# Fitting a nanobody to an acidic helical surface

A binder that covers exposed carboxylates must replace the hydrogen bonds they made with water, while also fitting the nonpolar surface between them. A largely helical site on the Streptomyces enzyme 2-oxo-4-hydroxy-4-carboxy-5-ureidoimidazoline decarboxylase posed this problem, with aspartates and glutamate lying near a patch of leucine, alanine and tyrosine.

Target sequence: MGLHRFNTLAPDDALAALYSCCGSRRWAERVAAHRPYPDLDALLAASDEACYDLTAAELDEALAEESLSPQPLVGARGPGTLAAHTALRAAHAEYERRFRHVFVICLDGYRDDELLDQVLSGIRTRLGNETDEERSVAADELRRLARGRLARLTASTP

Starting nanobody (VHH, 117 residues): QVQLVESGGGLVQPGGSLRLSCAASRSLTFFVAMGWYRQAPGKERESVASHFRKGFTKYADSVKGRFTISRDNAKNTVYLQMNSLKPEDTAVYYCTTYDKIEGRQSWGQGTQVTVSS

Here is the predicted structure of the unmutated complex.
């Protein structure tokens, strides 16, 4: 939908659309409450600001919603072998066991044939992080995911 | 493509009760939100009740305390329990869902609720 349509959605419709971008109730309520936005840059800035303001518990809420809202497996859209997809599932499981939340990564700007390698490389690198460091990285990746989803949501014309 | 099949509408006297059902062709966990809208003749369609993830619900002021939205994940079904019905509740009631992949909204065909003496 376009930005104008987003700005004029009924409150419940706006919340629903925002939940498709990020599973935090506070984030969705804050972004919806500050409508109307004059342009996309203002909307995306509000998205970023609402993400920066999340508490640890609210970040956990958003990360849990990512695991309950199956984003297509990263890499499933590009070419890959059964062995590569098995390795991807195993790497995700190892990450979740260690950090107790889903692995999130924003892949905006990569070609489809790069996605699998970026995810596998990202998981390997981030498995080496200390817990607090990884929570900061995950929070920033979630912010970038929400921002990109929101930009795509509001770039389409009905 | 999500299919939504509504049932439970009908004619009821003021003060009566009805329970609307909406069977979805997909697991309810696929949706980020689901809800009920209604449209009375000559009026715009309005939100009645919404059910978001984690049990968060919202209601129109005109139905608070009388209507309850709920879900049964095992049956892939969303319900609207309507109590203490008033003539003003007469409308076609529509089930709606928003999917989690693109936030795309889907609609049922609607079920008529008529509250009349």
């Amino acid at each position: 939908m376009g930005l104008h349509r987003f700005n004029t959605l009924a409150p419940d419709d706006a919340l629903a659309a925002l939940y498709s971008c990020c599973g935090s109730r506070r984030w969705a309520e804050r972004v919806a409450a500050h409508r109307p936005y004059p342009d996309l840059d203002a909307l995306l800035a509000a998205s970023d600001e609402a993400c920066y303001d999340l508490t640890a518990a609210e970040l956990d809420e958003a990360l849990a919603e990512e695991s309950l809202s199956p984003q297509p497996l990263v890499g499933a859209r590009g070419p890959g072998t059964l062995a590569a997809h098995t390795a991807l599932r195993a790497a995700h499981a190892e990450y979740e066991r260690r950090f107790r939340h889903v692995f999130v990564i924003c892949l905006d700007g990569y070609r489809d044939d790069e996605l699998l390698d970026q995810v596998l490389s990202g998981i390997r690198t981030r498995l080496g992080n200390e817990t607090d460091e990884e929570r900061s990285v995950a929070a920033d990746e979630l912010r970038r995911l929400a921002r990109g989803r929101l930009a795509r949501l509001t770039a389409s014309t009905p | 493509q999500v299919q939504l099949v509504e049932s439970g509408g009908g004619l009821v006297q003021p003060g009566g009760s009805l329970r609307l059902s909406c069977a979805a062709s997909r697991s309810l966990t696929f949706f980020v939100a689901m809800g009920w809208y209604r449209q009375a003749p000559g009026k715009e369609r309005e939100s009645v009740a919404s059910h978001f993830r984690k049990g968060f619900t919202k209601y129109a002021d005109s139905v608070k305390g009388r209507f309850t939205i709920s879900r049964d994940n095992a049956k892939n079904t969303v319900y609207l329990q309507m109590n203490s019905l008033k003539p003003e509740d007469t409308a076609v009631y529509y089930c709606t869902t928003y999917d989690k992949i693109e936030g795309r909204q889907s609609w049922g065909q609607g079920t008529q609720v008529t509250v009349s003496s």

All structures and binding effects were computed, not measured, and reflect a structure prediction model's judgment of the interface. Numbering runs sequentially along each chain and follows no antibody scheme.

In the starting model, binder Ser47, Ser50 and Lys58 engaged target Asp12, while binder Tyr37 and Tyr98 hydrogen-bonded to target Asp13. Val32, Ala33 and Phe52, in the binding loops CDR1 and CDR2, covered the nonpolar patch. Each variant was built on and compared with the current lead, initially this design.

## Phe52 to Tyr, Arg53 to Lys and Phe56 to Leu

The predicted effect of these CDR2 edits was strongly negative. Phe52 had packed against target Leu15, Ala16 and Tyr19, Arg53 had formed a salt bridge with target Glu65, and Phe56 had rested on target Arg25. The variant could not be placed confidently, so the loss could not be traced to one contact.

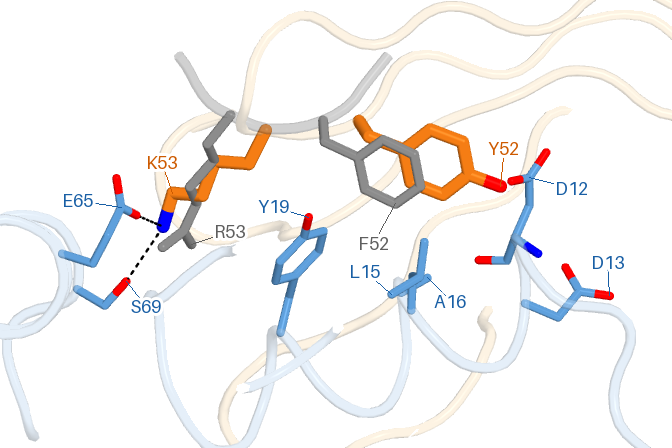
Phe52 to Tyr and Arg53 to Lys near target Leu15, Tyr19 and Glu65, with old side chains gray, new ones orange and target residues blue. In every panel, a dashed line is a polar contact in that particular model; some don't hold up in repeat predictions, and the text doesn't count them.

## Arg53 to Glu, Lys58 to Phe and Asp99 to Asn

This variant underperformed badly in silico and had no reliable pose. Asp99 in CDR3 had only grazed target Ser20, but the CDR2 edits removed the salt-bridge partners of target Glu65 and Asp12. The new glutamate may also have repelled Glu65.

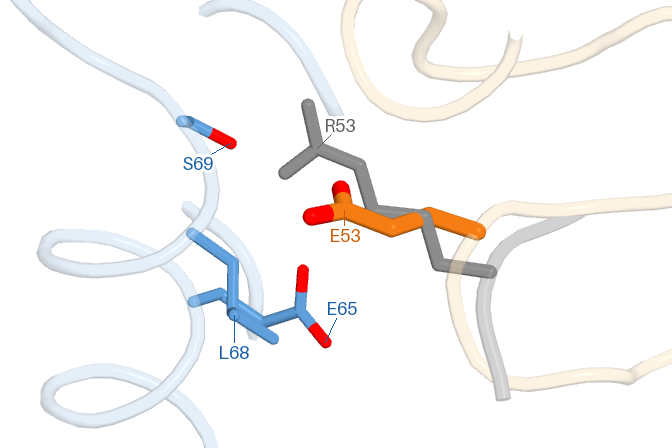
Arg53 to Glu, overlaid on the earlier pose beside target Glu65, Leu68 and Ser69.

## Lys100 to Arg

With arginine at this CDR3 position, the modelled interaction got weaker. Lysine had hydrogen-bonded to the backbone of target Leu68 and touched target Ser69. Arginine kept the charge on a broader, flatter group, but its placement was too uncertain to explain the decline.

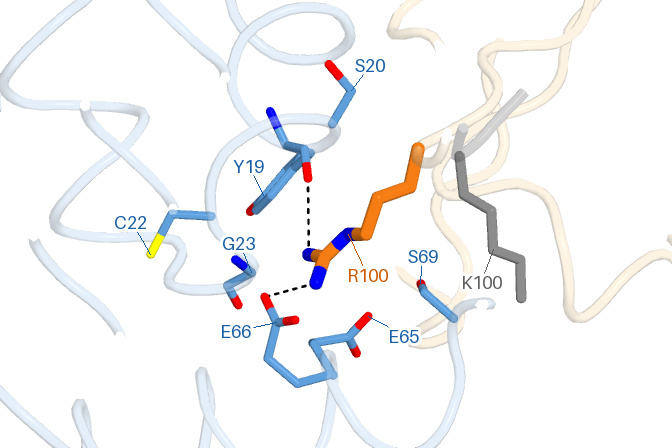
Lys100 to Arg near target Glu65, Glu66 and Ser69.

## Phe52 to Arg, Lys54 to Leu and Tyr98 to Gly

These edits had a sharply negative predicted effect and left the pose unresolved. Arginine put a charge where Phe52 had covered the nonpolar patch, leucine removed a positive charge beside target Glu65, and glycine deleted the CDR3 side chain touching target Asp13 and Ala16. Any could have contributed.

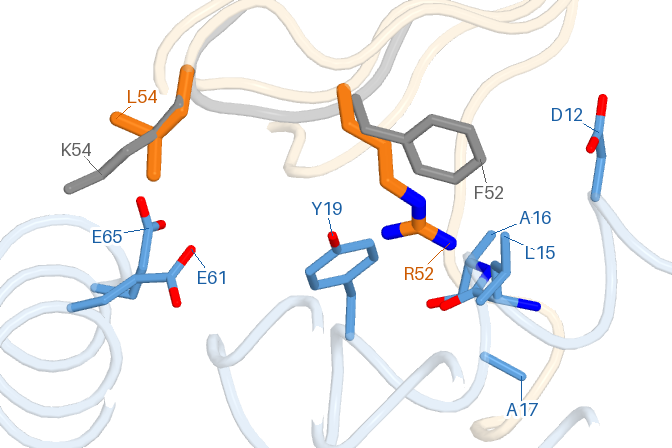
Phe52 to Arg and Lys54 to Leu, overlaid on the earlier pose near target Leu15, Tyr19 and Glu65.

## Arg53 to Ser

Serine at position 53 made the nanobody far less likely to bind, by the model. No dependable pose emerged. Giving up arginine's packing and salt bridge plausibly left target Glu65 without an adequate partner in this background.

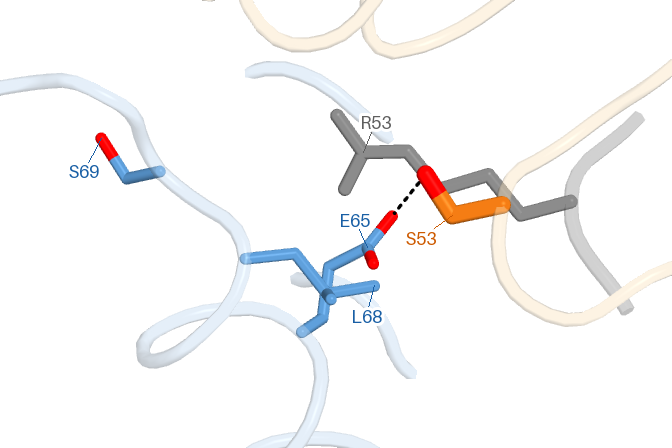
Arg53 to Ser beside target Glu65, Leu68 and Ser69.

## Arg53 to Ser, Lys58 to Arg and Lys100 to Arg

The combination greatly outperformed the starting design in silico and became the current lead. Ser53 hydrogen-bonded to target Glu65, whose salt bridge now came from binder Arg100. That arginine also packed against target Leu68 and Ser69. Arg58 preserved the salt bridge to target Asp12 and reached target Leu15.

Two of these edits had been unfavorable alone. One interpretation is that Arg100 replaced the charge lost at position 53, while the small serine made room for it. Lys58 to Arg was not tested alone, so its share remained unknown.

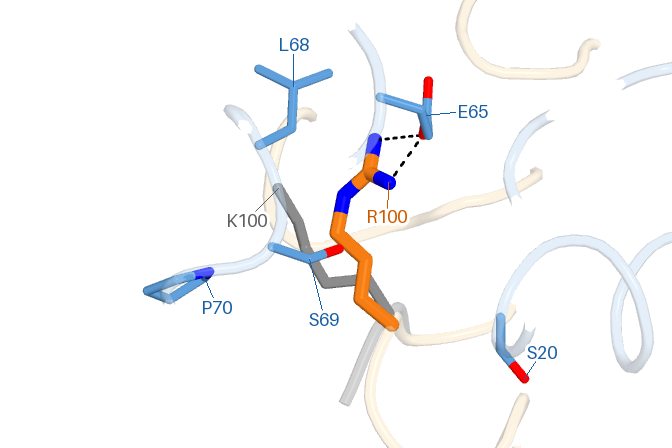
Lys100 to Arg among target Glu65, Leu68, Ser69 and Pro70.

## Val32 to Ile, Tyr98 to Phe and Gly103 to Asn

The predicted effect was negative. Ile32 in CDR1 kept contact with target Tyr19 and Ser20 and added Glu65. In CDR3, Asn103 hydrogen-bonded to target Ser20, as the glycine backbone had. Phe98 lay against target Ala16, Ala17 and Ser20 but lost the hydrogen bond to Asp13. Added bulk may have fitted poorly, though no edit was isolated.

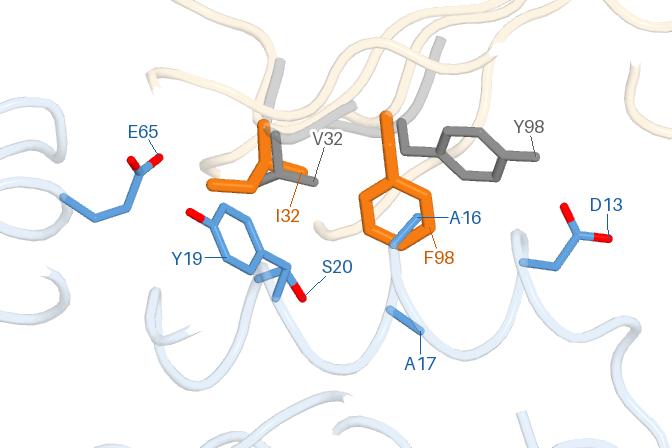
Val32 to Ile and Tyr98 to Phe near target Asp13, Ala16, Tyr19 and Ser20.

## Phe52 to Tyr, Ser53 to Thr and Arg100 to Gly

The modelled interaction became much weaker, with no trustworthy pose. Glycine removed the salt-bridge partner of target Glu65, a likely cost that could not be separated from the CDR2 edits.

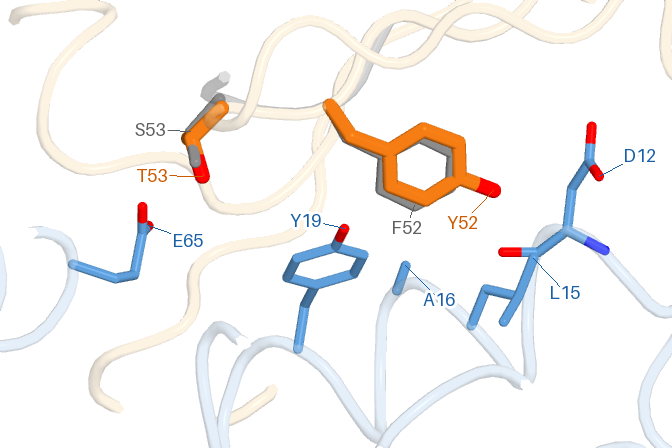
Phe52 to Tyr and Ser53 to Thr, overlaid on the earlier pose near target Leu15, Tyr19 and Glu65.

## Phe52 to Tyr

Tyrosine alone underperformed in silico. Its ring still covered target Leu15, Ala16 and Tyr19, and binder Lys54 gained contact with target Ala64, but binder Ser50 lost its hydrogen bond to target Asp12. The extra hydroxyl may have disturbed this neighboring polar contact.

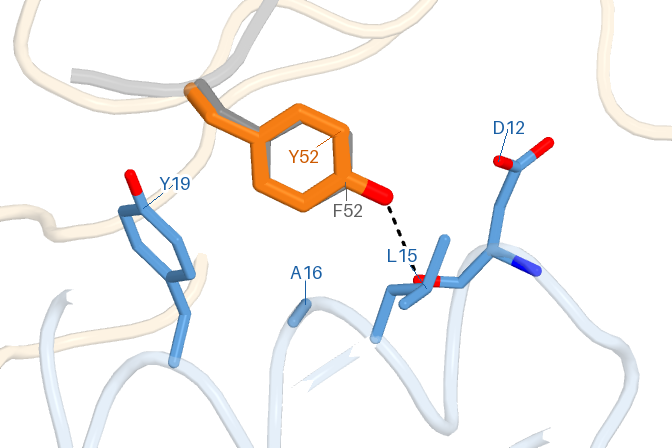
Phe52 to Tyr beside target Asp12, Leu15, Ala16 and Tyr19.

## Phe56 to Met, Arg100 to Glu and Ile101 to Leu

By the model, this variant was much less likely to bind, and its placement was uncertain. Ile101 had made no steady contact, whereas Phe56 had rested on target Arg25. Reversing the charge facing target Glu65 was the most obvious suspect.

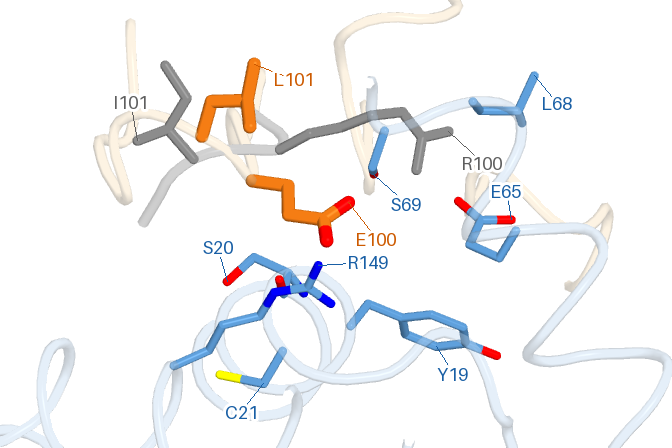
Arg100 to Glu and Ile101 to Leu, overlaid on the earlier pose near target Glu65, Leu68 and Ser69.

## Phe56 to Met, Arg58 to Thr and Tyr98 to Ile

A strongly negative predicted effect followed, without a reliable pose. The edits removed the ring resting on target Arg25, the salt-bridge partner of target Asp12 and a hydrogen-bond donor to target Asp13, and these costs may have accumulated.

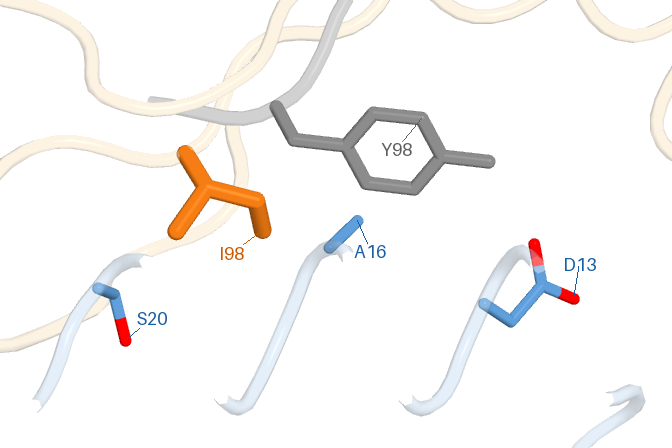
Tyr98 to Ile near target Asp13, Ala16 and Ser20.

## Lys54 to Glu, Phe56 to Tyr and Tyr98 to His

This set underperformed heavily in silico and could not be positioned reliably. In the current lead, Lys54 hydrogen-bonded to the backbone of target Glu61, so glutamate there may have met repulsion. The rings facing target Arg25 and Asp13 changed too.

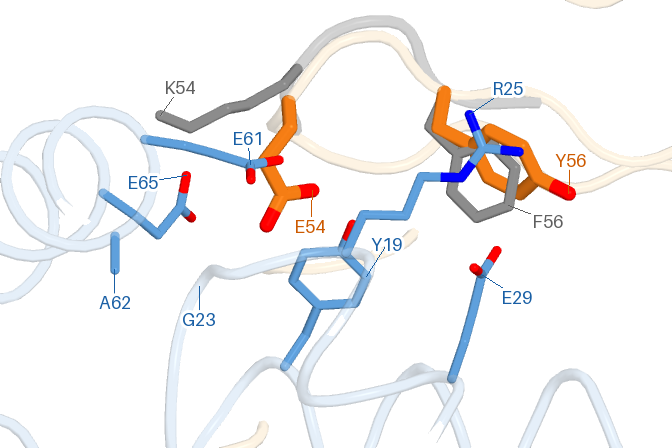
Lys54 to Glu and Phe56 to Tyr, overlaid on the earlier pose near target Arg25, Glu61 and Glu65.

## Glu102 to Leu

Leucine here weakened the modelled interaction greatly and left no dependable pose. Glu102 in CDR3 had only brushed target Ser20 and Leu153, so the contacts did not explain the result.

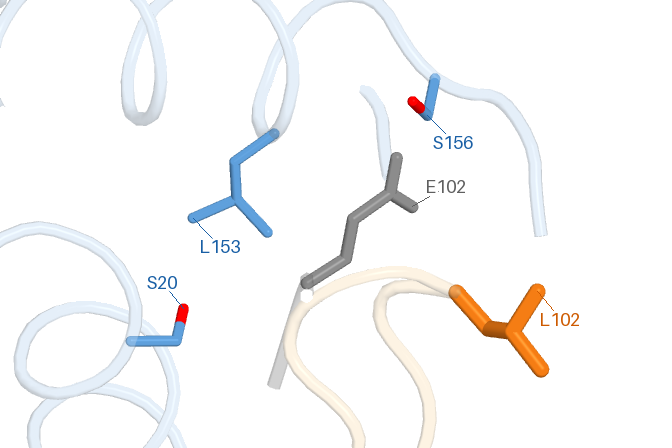
Glu102 to Leu, overlaid on the earlier pose near target Ser20, Leu153 and Ser156.

## Lys54 to Gly

The predicted effect of glycine was positive, and the edit joined the current lead. Lysine's contacts with target Glu61 gave way to a hydrogen bond from the Gly54 backbone to target Glu65. Binder Ser47 and Phe56 gained packing on target Asp12 and Tyr19 respectively, while binder Val32 lost Tyr19 and Arg100 lost target Ser69. Glycine's backbone freedom may have let CDR2 settle more favorably.

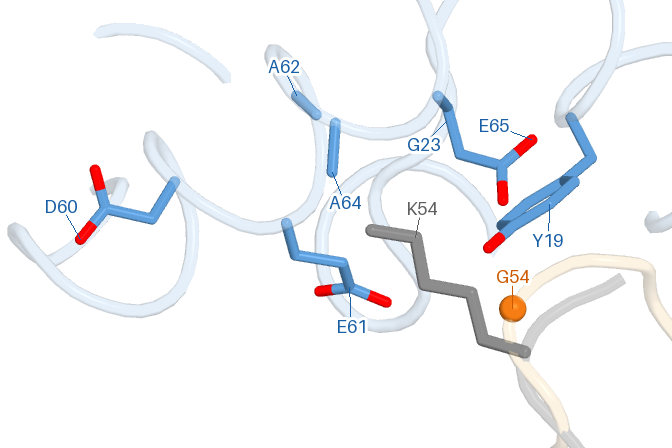
Lys54 to Gly near target Glu61, Ala64 and Glu65.

## Ser53 to Arg, Gly54 to Tyr and Gly103 to Tyr

The model judged this variant far less likely to bind and gave no clear pose. The small residues had hydrogen-bonded to target Glu65 and Ser20, both glycines through their backbones. Large side chains probably obstructed such close approaches.

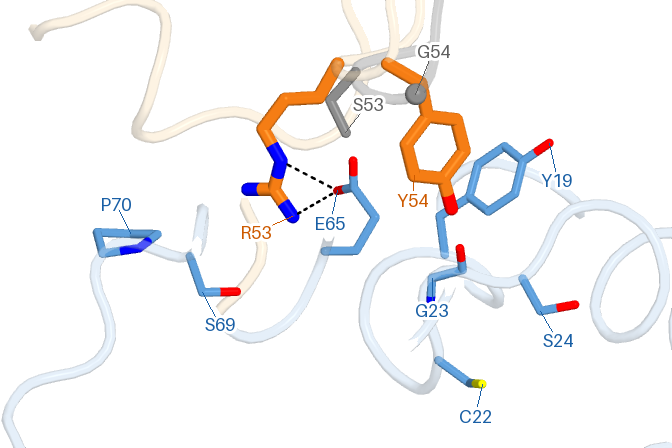
Gly54 to Tyr and Ser53 to Arg near target Tyr19, Gly23 and Glu65.

## Thr29 to Ser, Phe30 to Asn and Tyr98 to Thr

The modelled interaction got stronger, and all three edits were carried forward. Neither CDR1 position touched the target steadily, before or after. Thr98 kept contact with target Ala16 but gave up Asp13. Binder Val32 regained target Tyr19 as binder Phe56 lost it, and Arg100 regained target Ser69. Threonine at 98 may have eased the fit while still reaching Ala16, but the CDR1 edits could have acted indirectly.

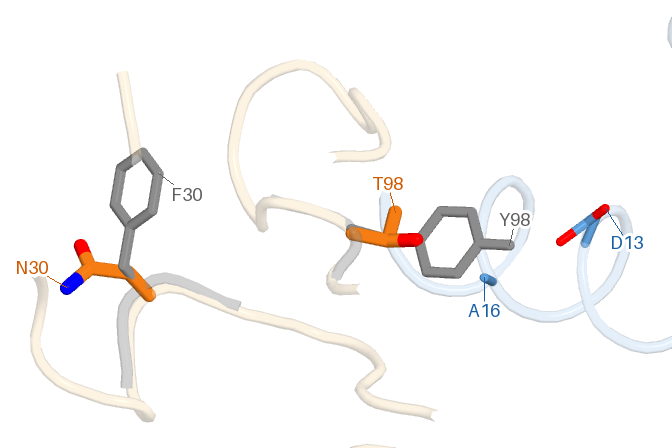
Tyr98 to Thr and Phe30 to Asn, with target Asp13 and Ala16.

## Val32 to Ile, Phe52 to Tyr and Ile101 to Phe

These enlargements underperformed severely in silico, leaving the pose uncertain. Val32 and Phe52 had both met target Tyr19, and Ile101 by now touched target Pro70. Crowding was plausible, and Tyr52 had already been unfavorable alone.

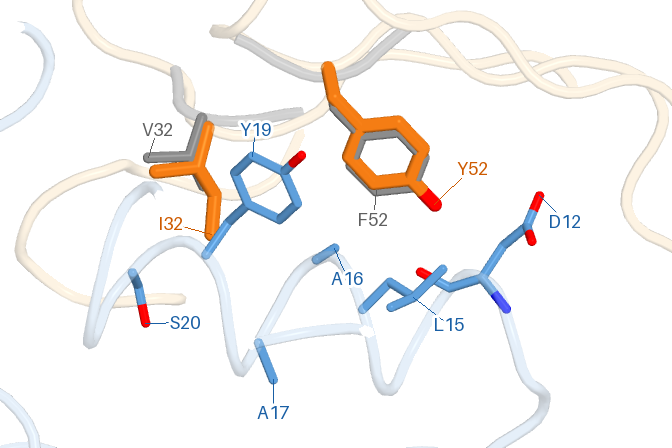
Phe52 to Tyr and Val32 to Ile, overlaid on the earlier pose near target Ala16, Tyr19 and Ser20.

## Ala33 to Ile, Thr98 to Ser and Gln105 to Arg

The predicted effect was strongly negative. Ile33 still met target Ala16, but Ser98 lost that contact, and Arg105 in CDR3 only skimmed target Asp13, to which glutamine had hydrogen-bonded. Binder Val32 lost target Tyr19, and binder Ser50 lost target Asp12. New contacts from binder Gly54 and Phe56 to Tyr19, and from Arg100 to target Leu68, did not compensate. The bulkier Ile33 may have shifted the interface.

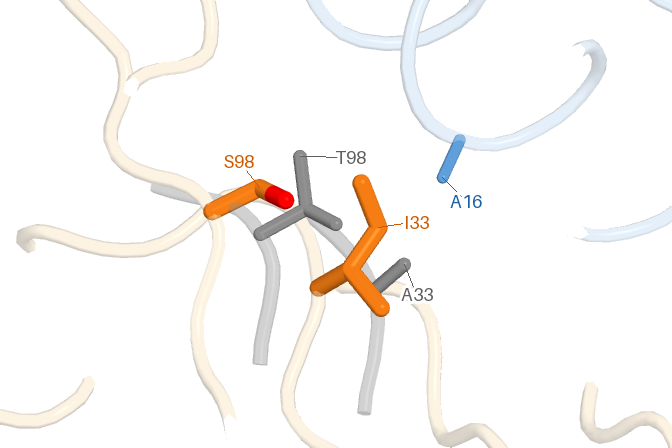
Ala33 to Ile and Thr98 to Ser beside target Ala16.

## The edits carried forward

The best design carried Thr29 to Ser, Phe30 to Asn, Arg53 to Ser, Lys54 to Gly, Lys58 to Arg, Tyr98 to Thr and Lys100 to Arg. It far outperformed the start in silico and had a confidently predicted interface.

Final sequence: QVQLVESGGGLVQPGGSLRLSCAASRSLSNFVAMGWYRQAPGKERESVASHFSGGFTRYADSVKGRFTISRDNAKNTVYLQMNSLKPEDTAVYYCTTTDRIEGRQSWGQGTQVTVSS

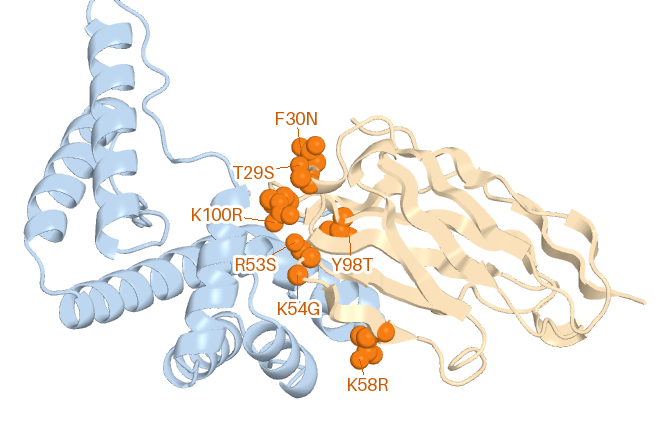
The whole final complex, with the target pale blue, the binder pale orange and side chains that differ from the start as orange spheres.

The predictions favored giving each central carboxylate several partners. Target Asp12 took binder Ser47, Ser50 and Arg58, target Asp13 took binder Tyr37 and Gln105, and target Glu65 took binder Ser53 and Arg100, a pair favored only in combination and alongside Arg58. Glycine suited position 54. The nonpolar patch favored Phe52 with compact Val32, Ala33 and Thr98, while Phe56 and Ile101 covered target Arg25 and Pro70.

The predictions disfavored tyrosine at 52 and leucine at 102. Less directly, because the edits came in groups, they argued against acidic side chains at 53, 54 and 100, and against added bulk at 32, 33, 54 and 103.